# Shaping an antibody against a deazaflavin-dependent oxidoreductase

The target was a bacterial deazaflavin-dependent oxidoreductase of the nitroreductase family. Its modelled binding site combined a loop rich in glycine and alanine with nearby helices bearing aromatic and acidic side chains.

Target sequence: MSEQQDFNRSVIEEFRANGGRVGGPLAGAELVLVTHTGARTGRTLTTPLGHFRVGDEVVVVAANRGSARHPSWYHNLVANPSVTVEDGESTYAATAVVAQGAERARLWEAIAGSRPFFRDFQEKAGAREIPVVVLRRT

The binder was an antibody Fv, starting from: VH: QVQLQESGPGLVKPSQTLSLTCSFSGFSRSSDYTDVGWIRQPSGKGLEWLAHIFYFGKTNYNPSLKSRLTISKDTSKNQVSLKITSVTAADTAVYFCAHMSYPTSGYAYWGQGTLVTVSS VL: DIQMTQSTSSLSASVGDRVTITCRASQSVGNRLNWYQQKPGKAVKLLIYYASSLQSGVPSRFSGSGSGTDYTLTISSLQQEDFATYFCQQSRSMPFTFGQGTKLEIK

In silico complex, binder last:
């Protein structure tokens, strides 16, 4: 039994039933649901992710709470960048774009400046540079 | 077994900063899904929620006390701290830390509490 | 802020009684409603989370019900060890506010 699978299922159900609002351990989170394709399996997966708005861009951060490994959803987005995003009551298609170079640096500083715990995650992650992924509406 | 223990100064003079520490253990995978909240109870009164730090690092505060509160987490020490600046007699209370996690969604594990008295 | 109201500050009851404690929220809490028990000198204990889910290790005589703004904790057959103060709390949105508490006393 995966506690993470049960957790994600309950979050998705609450999100959809309440216009994107989720309580309890996620009451402080600004969430989107990202529907993506498993890189190995080809299966459709839906993952609740914290998101950030930087200007007009919707951004997700593959921090994996400072793990030395990328989260599985990051690998899936790299393998197949076509995703569906649920944001509040809106649903739209998007392309996942991994920010590079100066764009990544700008987005990272905007996010980590307002949420300093991301710097702690980067320290914990060591050599793994935490990816910053833009979800561009298509 | 999840365990939490508060520590604090016992006695603090008015206008000083109250510093509290919550030490915790028994969480699987360290702090992966470990939310910690601070709650206080003045003598003979109810429970007042003060602050919460989410497992993903975001902090949130009781709006009536927000300018005076700081919650922070030291994952390497398995500790969460609360500071309350400019204390008055109204801050005299028992202070609890508590753990909220999946699947309970409530504060499932509480420390025993630590009494803090603000007196001149 | 979501205000939580427990309109009864104390109840008297006898061992074996069925006891009901109520809690009202100022707006819907989407079943993110928790119940706690506090005895003097003891750590606070979670009894019920998500309105009706029984916390591990809590006796089955405790139950929670309700939805939206109106919630109830029921003790089906009161035991000696159940004399305590009971608090409701919402965990829908910050601040995670508590009710004022209901003290359950021996009649």
């Amino acid at each position: 039994m995966s506690e993470q699978q049960d957790f994600n299922r309950s979050v998705i159900e609450e999100f959809r039933a309440n216009g994107g609002r989720v309580g309890g351990p996620l009451a402080g989170a600004e969430l989107v649901l990202v529907t993506h394709t498993g890189a190995r399996t080809g299966r459709t997966l839906t993952t609740p992710l914290g998101h950030f708005r930087v200007g007009d861009e919707v951004v997700v951060v593959a921090a994996n709470r400072g793990s030395a490994r990328h989260p599985s959803w990051y690998h899936n987005l790299v393998a197949n960048p076509s995703v569906t995003v649920e944001d509040g009551e809106s649903t739209y298609a998007a392309t996942a774009v991994v920010a590079q170079g100066a764009e990544r640096a700008r987005l990272w500083e905007a996010i980590a400046g307002s949420r300093p715990f991301f710097r702690d995650f980067q320290e914990k992650a060591g050599a793994r540079e935490i990816p910053v992924v833009v979800l561009r509406r298509t | 077994q999840v365990q939490l223990q508060e520590s604090g100064p016992g006695l603090v003079k008015p206008s000083q900063t109250l510093s509290l520490t919550c030490s915790f253990s028994g969480f699987s995978r360290s702090s992966d899904y470990t939310d910690v909240g601070w709650i206080r109870q003045p003598s003979g009164k109810g429970l007042e929620w003060l602050a919460h730090i989410f497992y993903f690092g975001k902090t949130n505060y009781n709006p009536s006390l927000k300018s005076r509160l700081t919650i922070s987490k030291d994952t390497s020490k398995n500790q969460v701290s609360l500071k309350i600046t400019s204390v008055t007699a109204a801050d005299t209370a028992v202070y609890f830390c508590a753990h909220m996690s999946y699947p309970t969604s409530g504060y499932a594990y509480w420390g025993q509490g630590t009494l803090v008295t603000v007196s001149s | 802020d979501i205000q939580m109201t427990q309109s009864t500050s104390s109840l008297s009851a006898s061992v074996g009684d069925r006891v009901t404690i109520t809690c009202r929220a100022s707006q819907s809490v989407g079943n993110r409603l928790n119940w706690y028990q506090q005895k003097p000198g003891k750590a606070v204990k979670l009894l019920i989370y998500y309105a009706s889910s029984l916390q591990s290790g809590v006796p089955s005589r405790f139950s929670g019900s309700g939805s939206g703004t109106d919630y109830t904790l029921t003790i089906s057959s009161l035991q000696q060890e159940d004399f305590a103060t009971y608090f409701c709390q919402q965990s829908r949105s910050m601040p995670f506010t508590f009710g004022q508490g209901t003290k359950l006393e021996i009649k």

Binder residues are marked VH or VL, and numbering runs sequentially along each chain. All structures and binding outcomes here were computed, not measured. Each trial tested a mutation on the best design so far, called the reference. The first reference was the starting design, which could not be placed reliably on the target.

## Around the binding loops

Trial 1 changed VL phenylalanine 96 to methionine, in CDR-L3. Set against the reference, its predicted binding was inferior. A flat ring gave way to a flexible chain, but neither design had a dependable pose to show why that mattered.

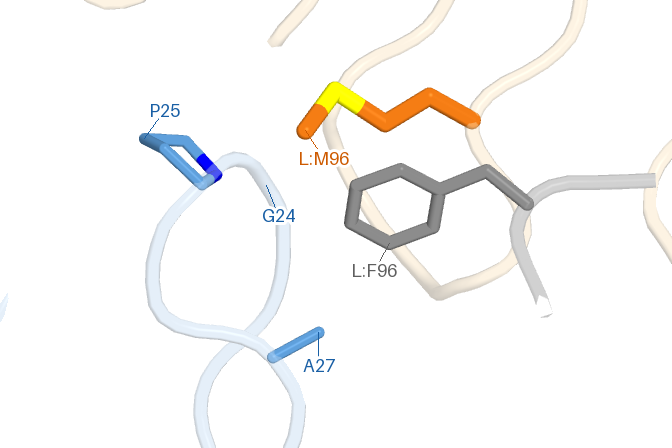
VL phenylalanine 96 (old side chain, gray) to methionine (new, orange), with target Gly24, Pro25 and Ala27 in blue. Each close-up shows one of several predicted models, with close polar atoms joined by dashes; only those that persist from model to model count as bonds in the text.

Carrying VH phenylalanine 54 to tyrosine in CDR-H2, the binder in trial 2 was predicted to bind worse than the reference. The mutation kept the ring and added a hydroxyl, and the placement stayed uncertain.

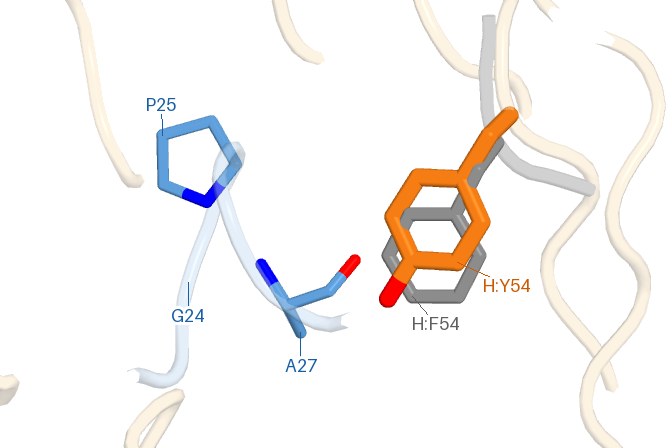
VH phenylalanine 54 to tyrosine near target Gly24, Pro25 and Ala27, with the old binder laid onto the new pose.

In trial 3, the effect of VL arginine 32 to glutamate on computed binding was negative. This reversed a charge in CDR-L1, though without a reliable pose the loss could not be tied to a contact.

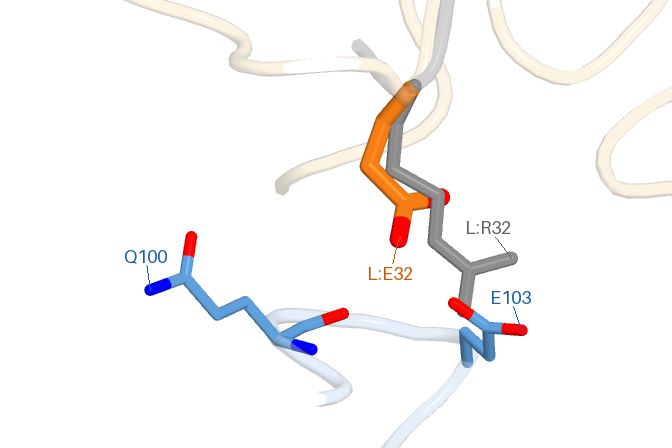
VL arginine 32 to glutamate near target Gln100 and Glu103, with the old binder laid onto the new pose.

As for trial 4, VH serine 105 to phenylalanine, the variant was predicted to hold the target more loosely. A bulky hydrophobic side chain replaced a small polar one in CDR-H3, and the complex remained too uncertain to interpret.

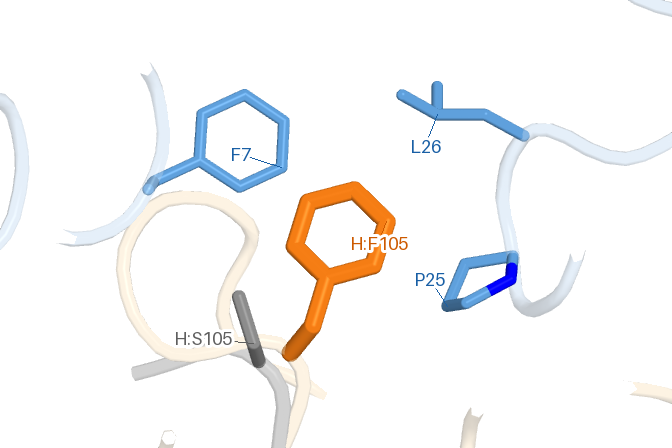
VH serine 105 to phenylalanine near target Phe7, Pro25 and Leu26, with the old binder laid onto the new pose.

Once trial 5 introduced VH tyrosine 55 to tryptophan, the modelled interaction persisted about unaltered. The larger aromatic group in CDR-H2 did not settle the pose, and the starting design remained the reference.

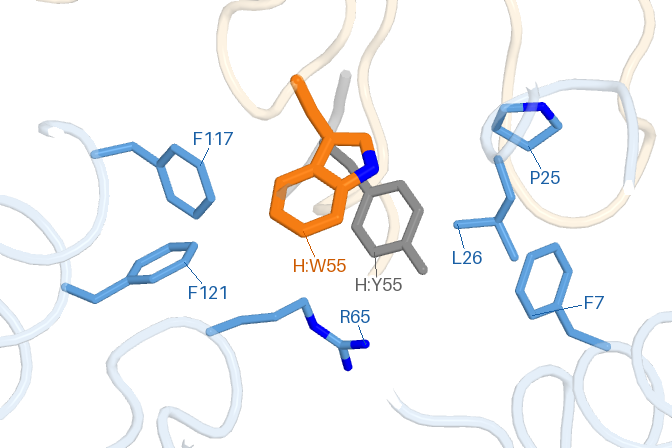
VH tyrosine 55 to tryptophan, with target Phe7, Pro25, Leu26, Arg65, Phe117 and Phe121.

## CDR-H2 and CDR-H1

Trial 6 changed VH phenylalanine 54 to leucine. This variant was a far stronger predicted binder and became the reference. Where the phenylalanine design had no trustworthy placement, this one had a defined pose, with VH Leu54 resting against target Ala29. Since both phenylalanine and tyrosine fared poorly, the position probably suited a hydrophobic side chain but lacked room for an aromatic ring.

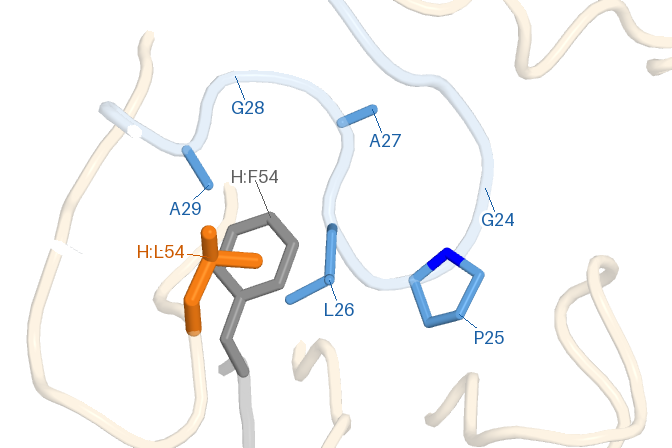
VH phenylalanine 54 to leucine, with the target loop from Gly24 to Ala29.

Trial 7 set VH arginine 29 to leucine against this new reference, and predicted binding was essentially indistinguishable. The CDR-H1 arginine had only grazed target Arg65, and the leucine only brushed target Phe117. Such marginal contacts suggested a position with little say in the interface. The arginine stayed.

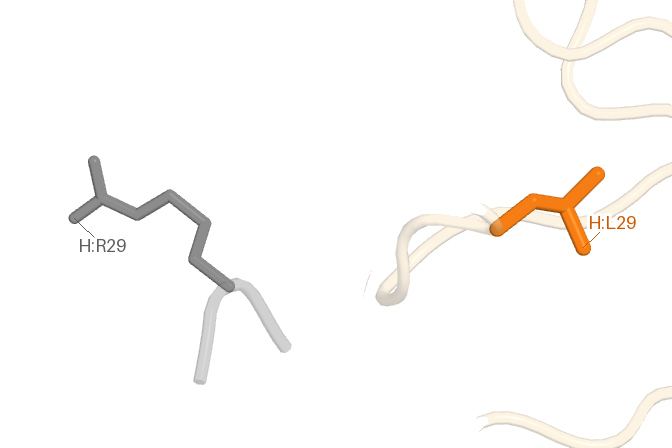
VH arginine 29 to leucine, with the old binder laid onto the new pose and no target residue near enough to draw.

## CDR-L1 and CDR-H2 along the target loop

With VL arginine 32 changed to tryptophan in trial 8, the binder was expected to bind worse than the reference. The arginine had formed a salt bridge with target Glu14 and lain against Gly23 and Gly24. Tryptophan hydrogen-bonded to Glu14 and touched all three, plus target Pro25.

Contacts also appeared elsewhere: VL Arg92 paired with Glu14, VL Met94 reached target Gly28, and VH Phe56 met target Phe118. However, VH His52 lost its hydrogen bond to the backbone of target Ala27, and VH Met100 left Gly24. The bulky ring may have shifted how the loop sat between the two chains, at a cost the new contacts did not repay.

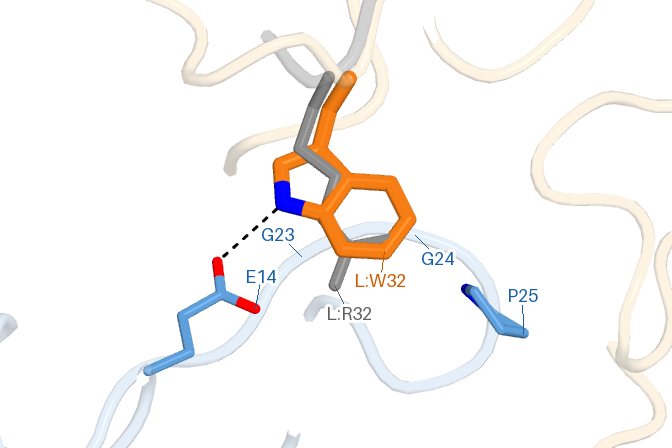
VL arginine 32 to tryptophan, with target Glu14, Gly23, Gly24 and Pro25.

In trial 9, VH tyrosine 55 to leucine had a strongly negative effect on predicted binding. Tyrosine had leaned on target Leu26 and Arg65. Leucine kept Arg65 but traded Leu26 for target Phe117 and Phe121, while VH Phe56 and VH Asn60 came away from target Ala29 and Gly28, respectively.

VL Arg92 gained contact with target Glu14, and VH Lys58 gained a salt bridge to target Glu30 but came close to the like charge of target Arg115. An aromatic residue at VH 55 may have held CDR-H2 against the loop. That would fit the neutral tryptophan result, although it came from a design with an uncertain pose.

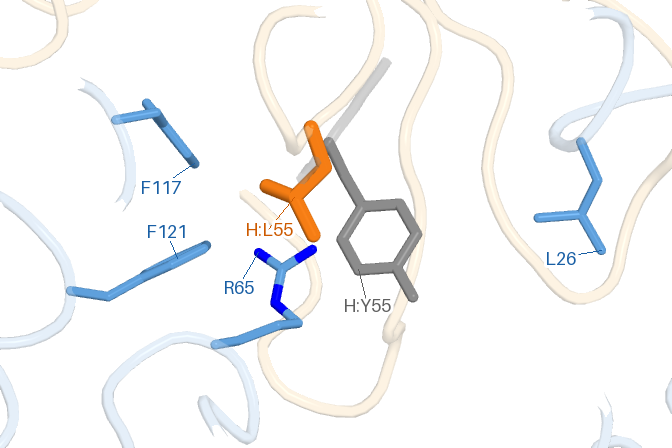
VH tyrosine 55 to leucine, with target Leu26, Arg65, Phe117 and Phe121.

As for VL arginine 32 to asparagine, in trial 10, the variant was predicted to bind much like the reference and was not kept. Asparagine replaced the salt bridge to target Glu14 with a hydrogen bond and still touched target Gly23. VH Asp32 lost its salt bridge to target Arg65, and VH His52 again lost its bond to target Ala27.

Losing that bond was therefore unlikely to explain the tryptophan result alone. VL 32 seemed to need a polar partner for Glu14 more than a positive charge, and the glutamate tried earlier might have been repelled there.

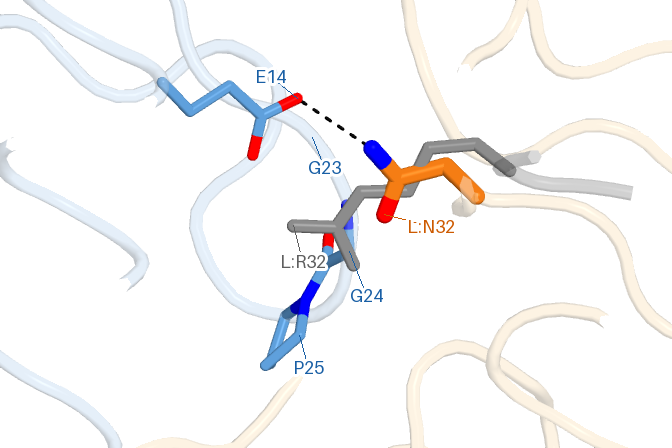
VL arginine 32 to asparagine, with target Glu14, Gly23, Gly24 and Pro25.

Once VH phenylalanine 56 to glutamate was introduced in trial 11, the predicted interaction weakened sharply. The ring had covered target Ala29, and with glutamate the binder could no longer be placed reliably. A carboxylate is costly to strip of water, and an alanine methyl group offers nothing in return, which plausibly explained the loss.

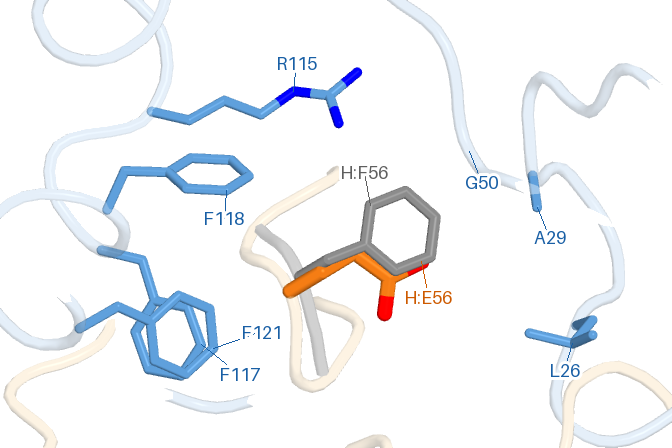
VH phenylalanine 56 to glutamate, laid onto the earlier design's pose, with target residues including Leu26, Ala29, Arg115 and Phe118.

## CDR-H1 and CDR-L3 along the target loop

Trial 12 changed VH aspartate 35 to serine, in CDR-H1. The variant was a stronger predicted binder and became the reference. Both side chains only skimmed target Pro25, so the contacts did not explain the gain. One possibility is that a neutral residue was easier to accommodate than a charge beside the nonpolar proline.

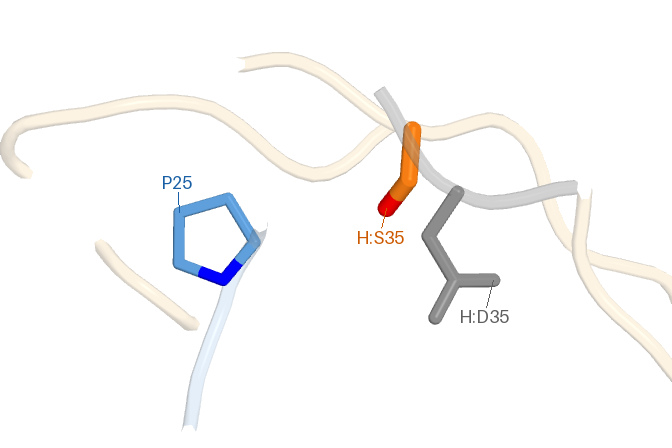
VH aspartate 35 to serine, with target Pro25.

Trial 13 compared VL serine 91 to valine with that reference, and its computed binding proved inferior. The CDR-L3 backbone kept its hydrogen bond to the backbone of target Gly24, and both the valine and VL Phe96 now pressed on that glycine. Meanwhile, VL Arg32 lost its packing against target Gly23 and Gly24, and VH Asn60 parted from target Gly28. The branched side chain may have crowded a close backbone approach and displaced its neighbours.

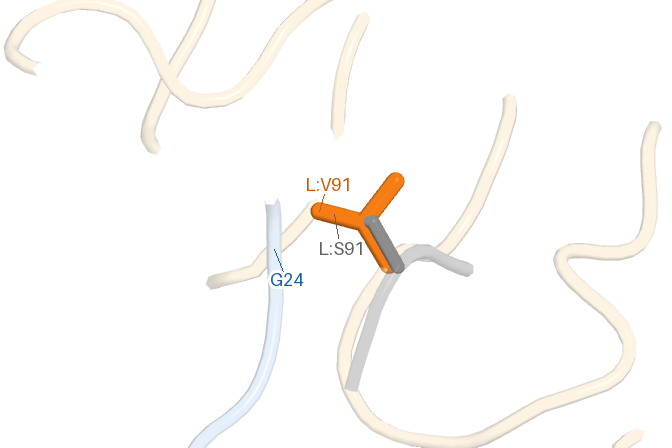
VL serine 91 to valine, with target Gly24.

Carrying VL methionine 94 to isoleucine, the binder in trial 14 was predicted to bind better than the reference, and the mutation was kept. Methionine had contacted target Ala27, whereas isoleucine covered both Ala27 and Gly28. Its compact, less flexible shape probably fitted these small residues more closely.

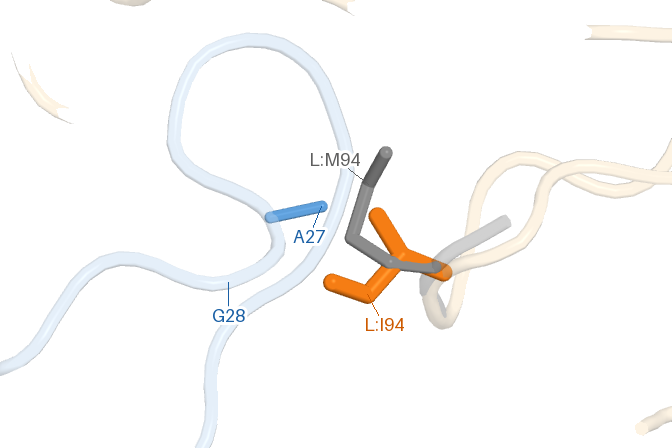
VL methionine 94 to isoleucine, with target Ala27 and Gly28.

## The whole interface

The best design combined VH phenylalanine 54 to leucine, VH aspartate 35 to serine and VL methionine 94 to isoleucine. It had a confidently modelled interface and far better predicted binding than the start.

Final sequence: VH: QVQLQESGPGLVKPSQTLSLTCSFSGFSRSSDYTSVGWIRQPSGKGLEWLAHILYFGKTNYNPSLKSRLTISKDTSKNQVSLKITSVTAADTAVYFCAHMSYPTSGYAYWGQGTLVTVSS VL: DIQMTQSTSSLSASVGDRVTITCRASQSVGNRLNWYQQKPGKAVKLLIYYASSLQSGVPSRFSGSGSGTDYTLTISSLQQEDFATYFCQQSRSIPFTFGQGTKLEIK

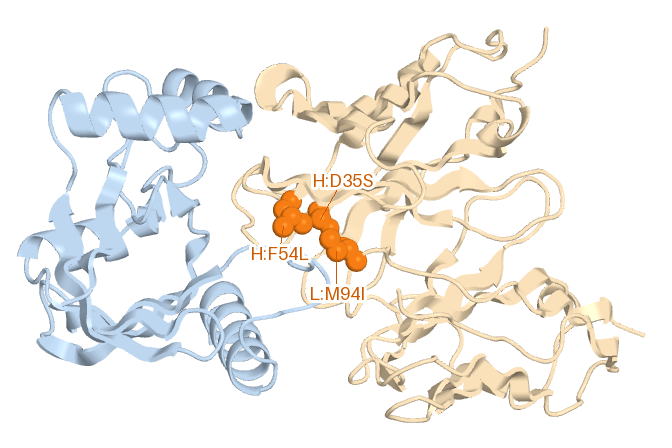
The final complex, with the target pale blue, the binder pale orange and side chains that differ from the start as orange spheres.

The predictions favored a binder that cradled the target loop from Gly23 to Ala29. In CDR-H2, that meant leucine at VH 54 against target Leu26 and Ala29, followed by aromatic residues at VH 55 and VH 56. Isoleucine suited VL 94 over Ala27 and Gly28, and serine suited both VH 35 and VL 91. Arginine or asparagine served at VL 32, opposite target Glu14.

The loop's small residues also left its backbone open to hydrogen bonds from VH His52, VH Asn60 and VL Ser91. Farther out, VH Tyr33 and VH Tyr102 lay on the target helix around Phe7, though neither was varied.

The predictions disfavored aromatic rings at VH 54, leucine at VH 55, added bulk at VL 91, methionine at VL 96, phenylalanine at VH 105 and tryptophan at VL 32. Acidic side chains fared worse at VH 35, VH 56 and VL 32. Overall, they favored a close, largely nonpolar fit around the loop over extra contacts that disturbed it.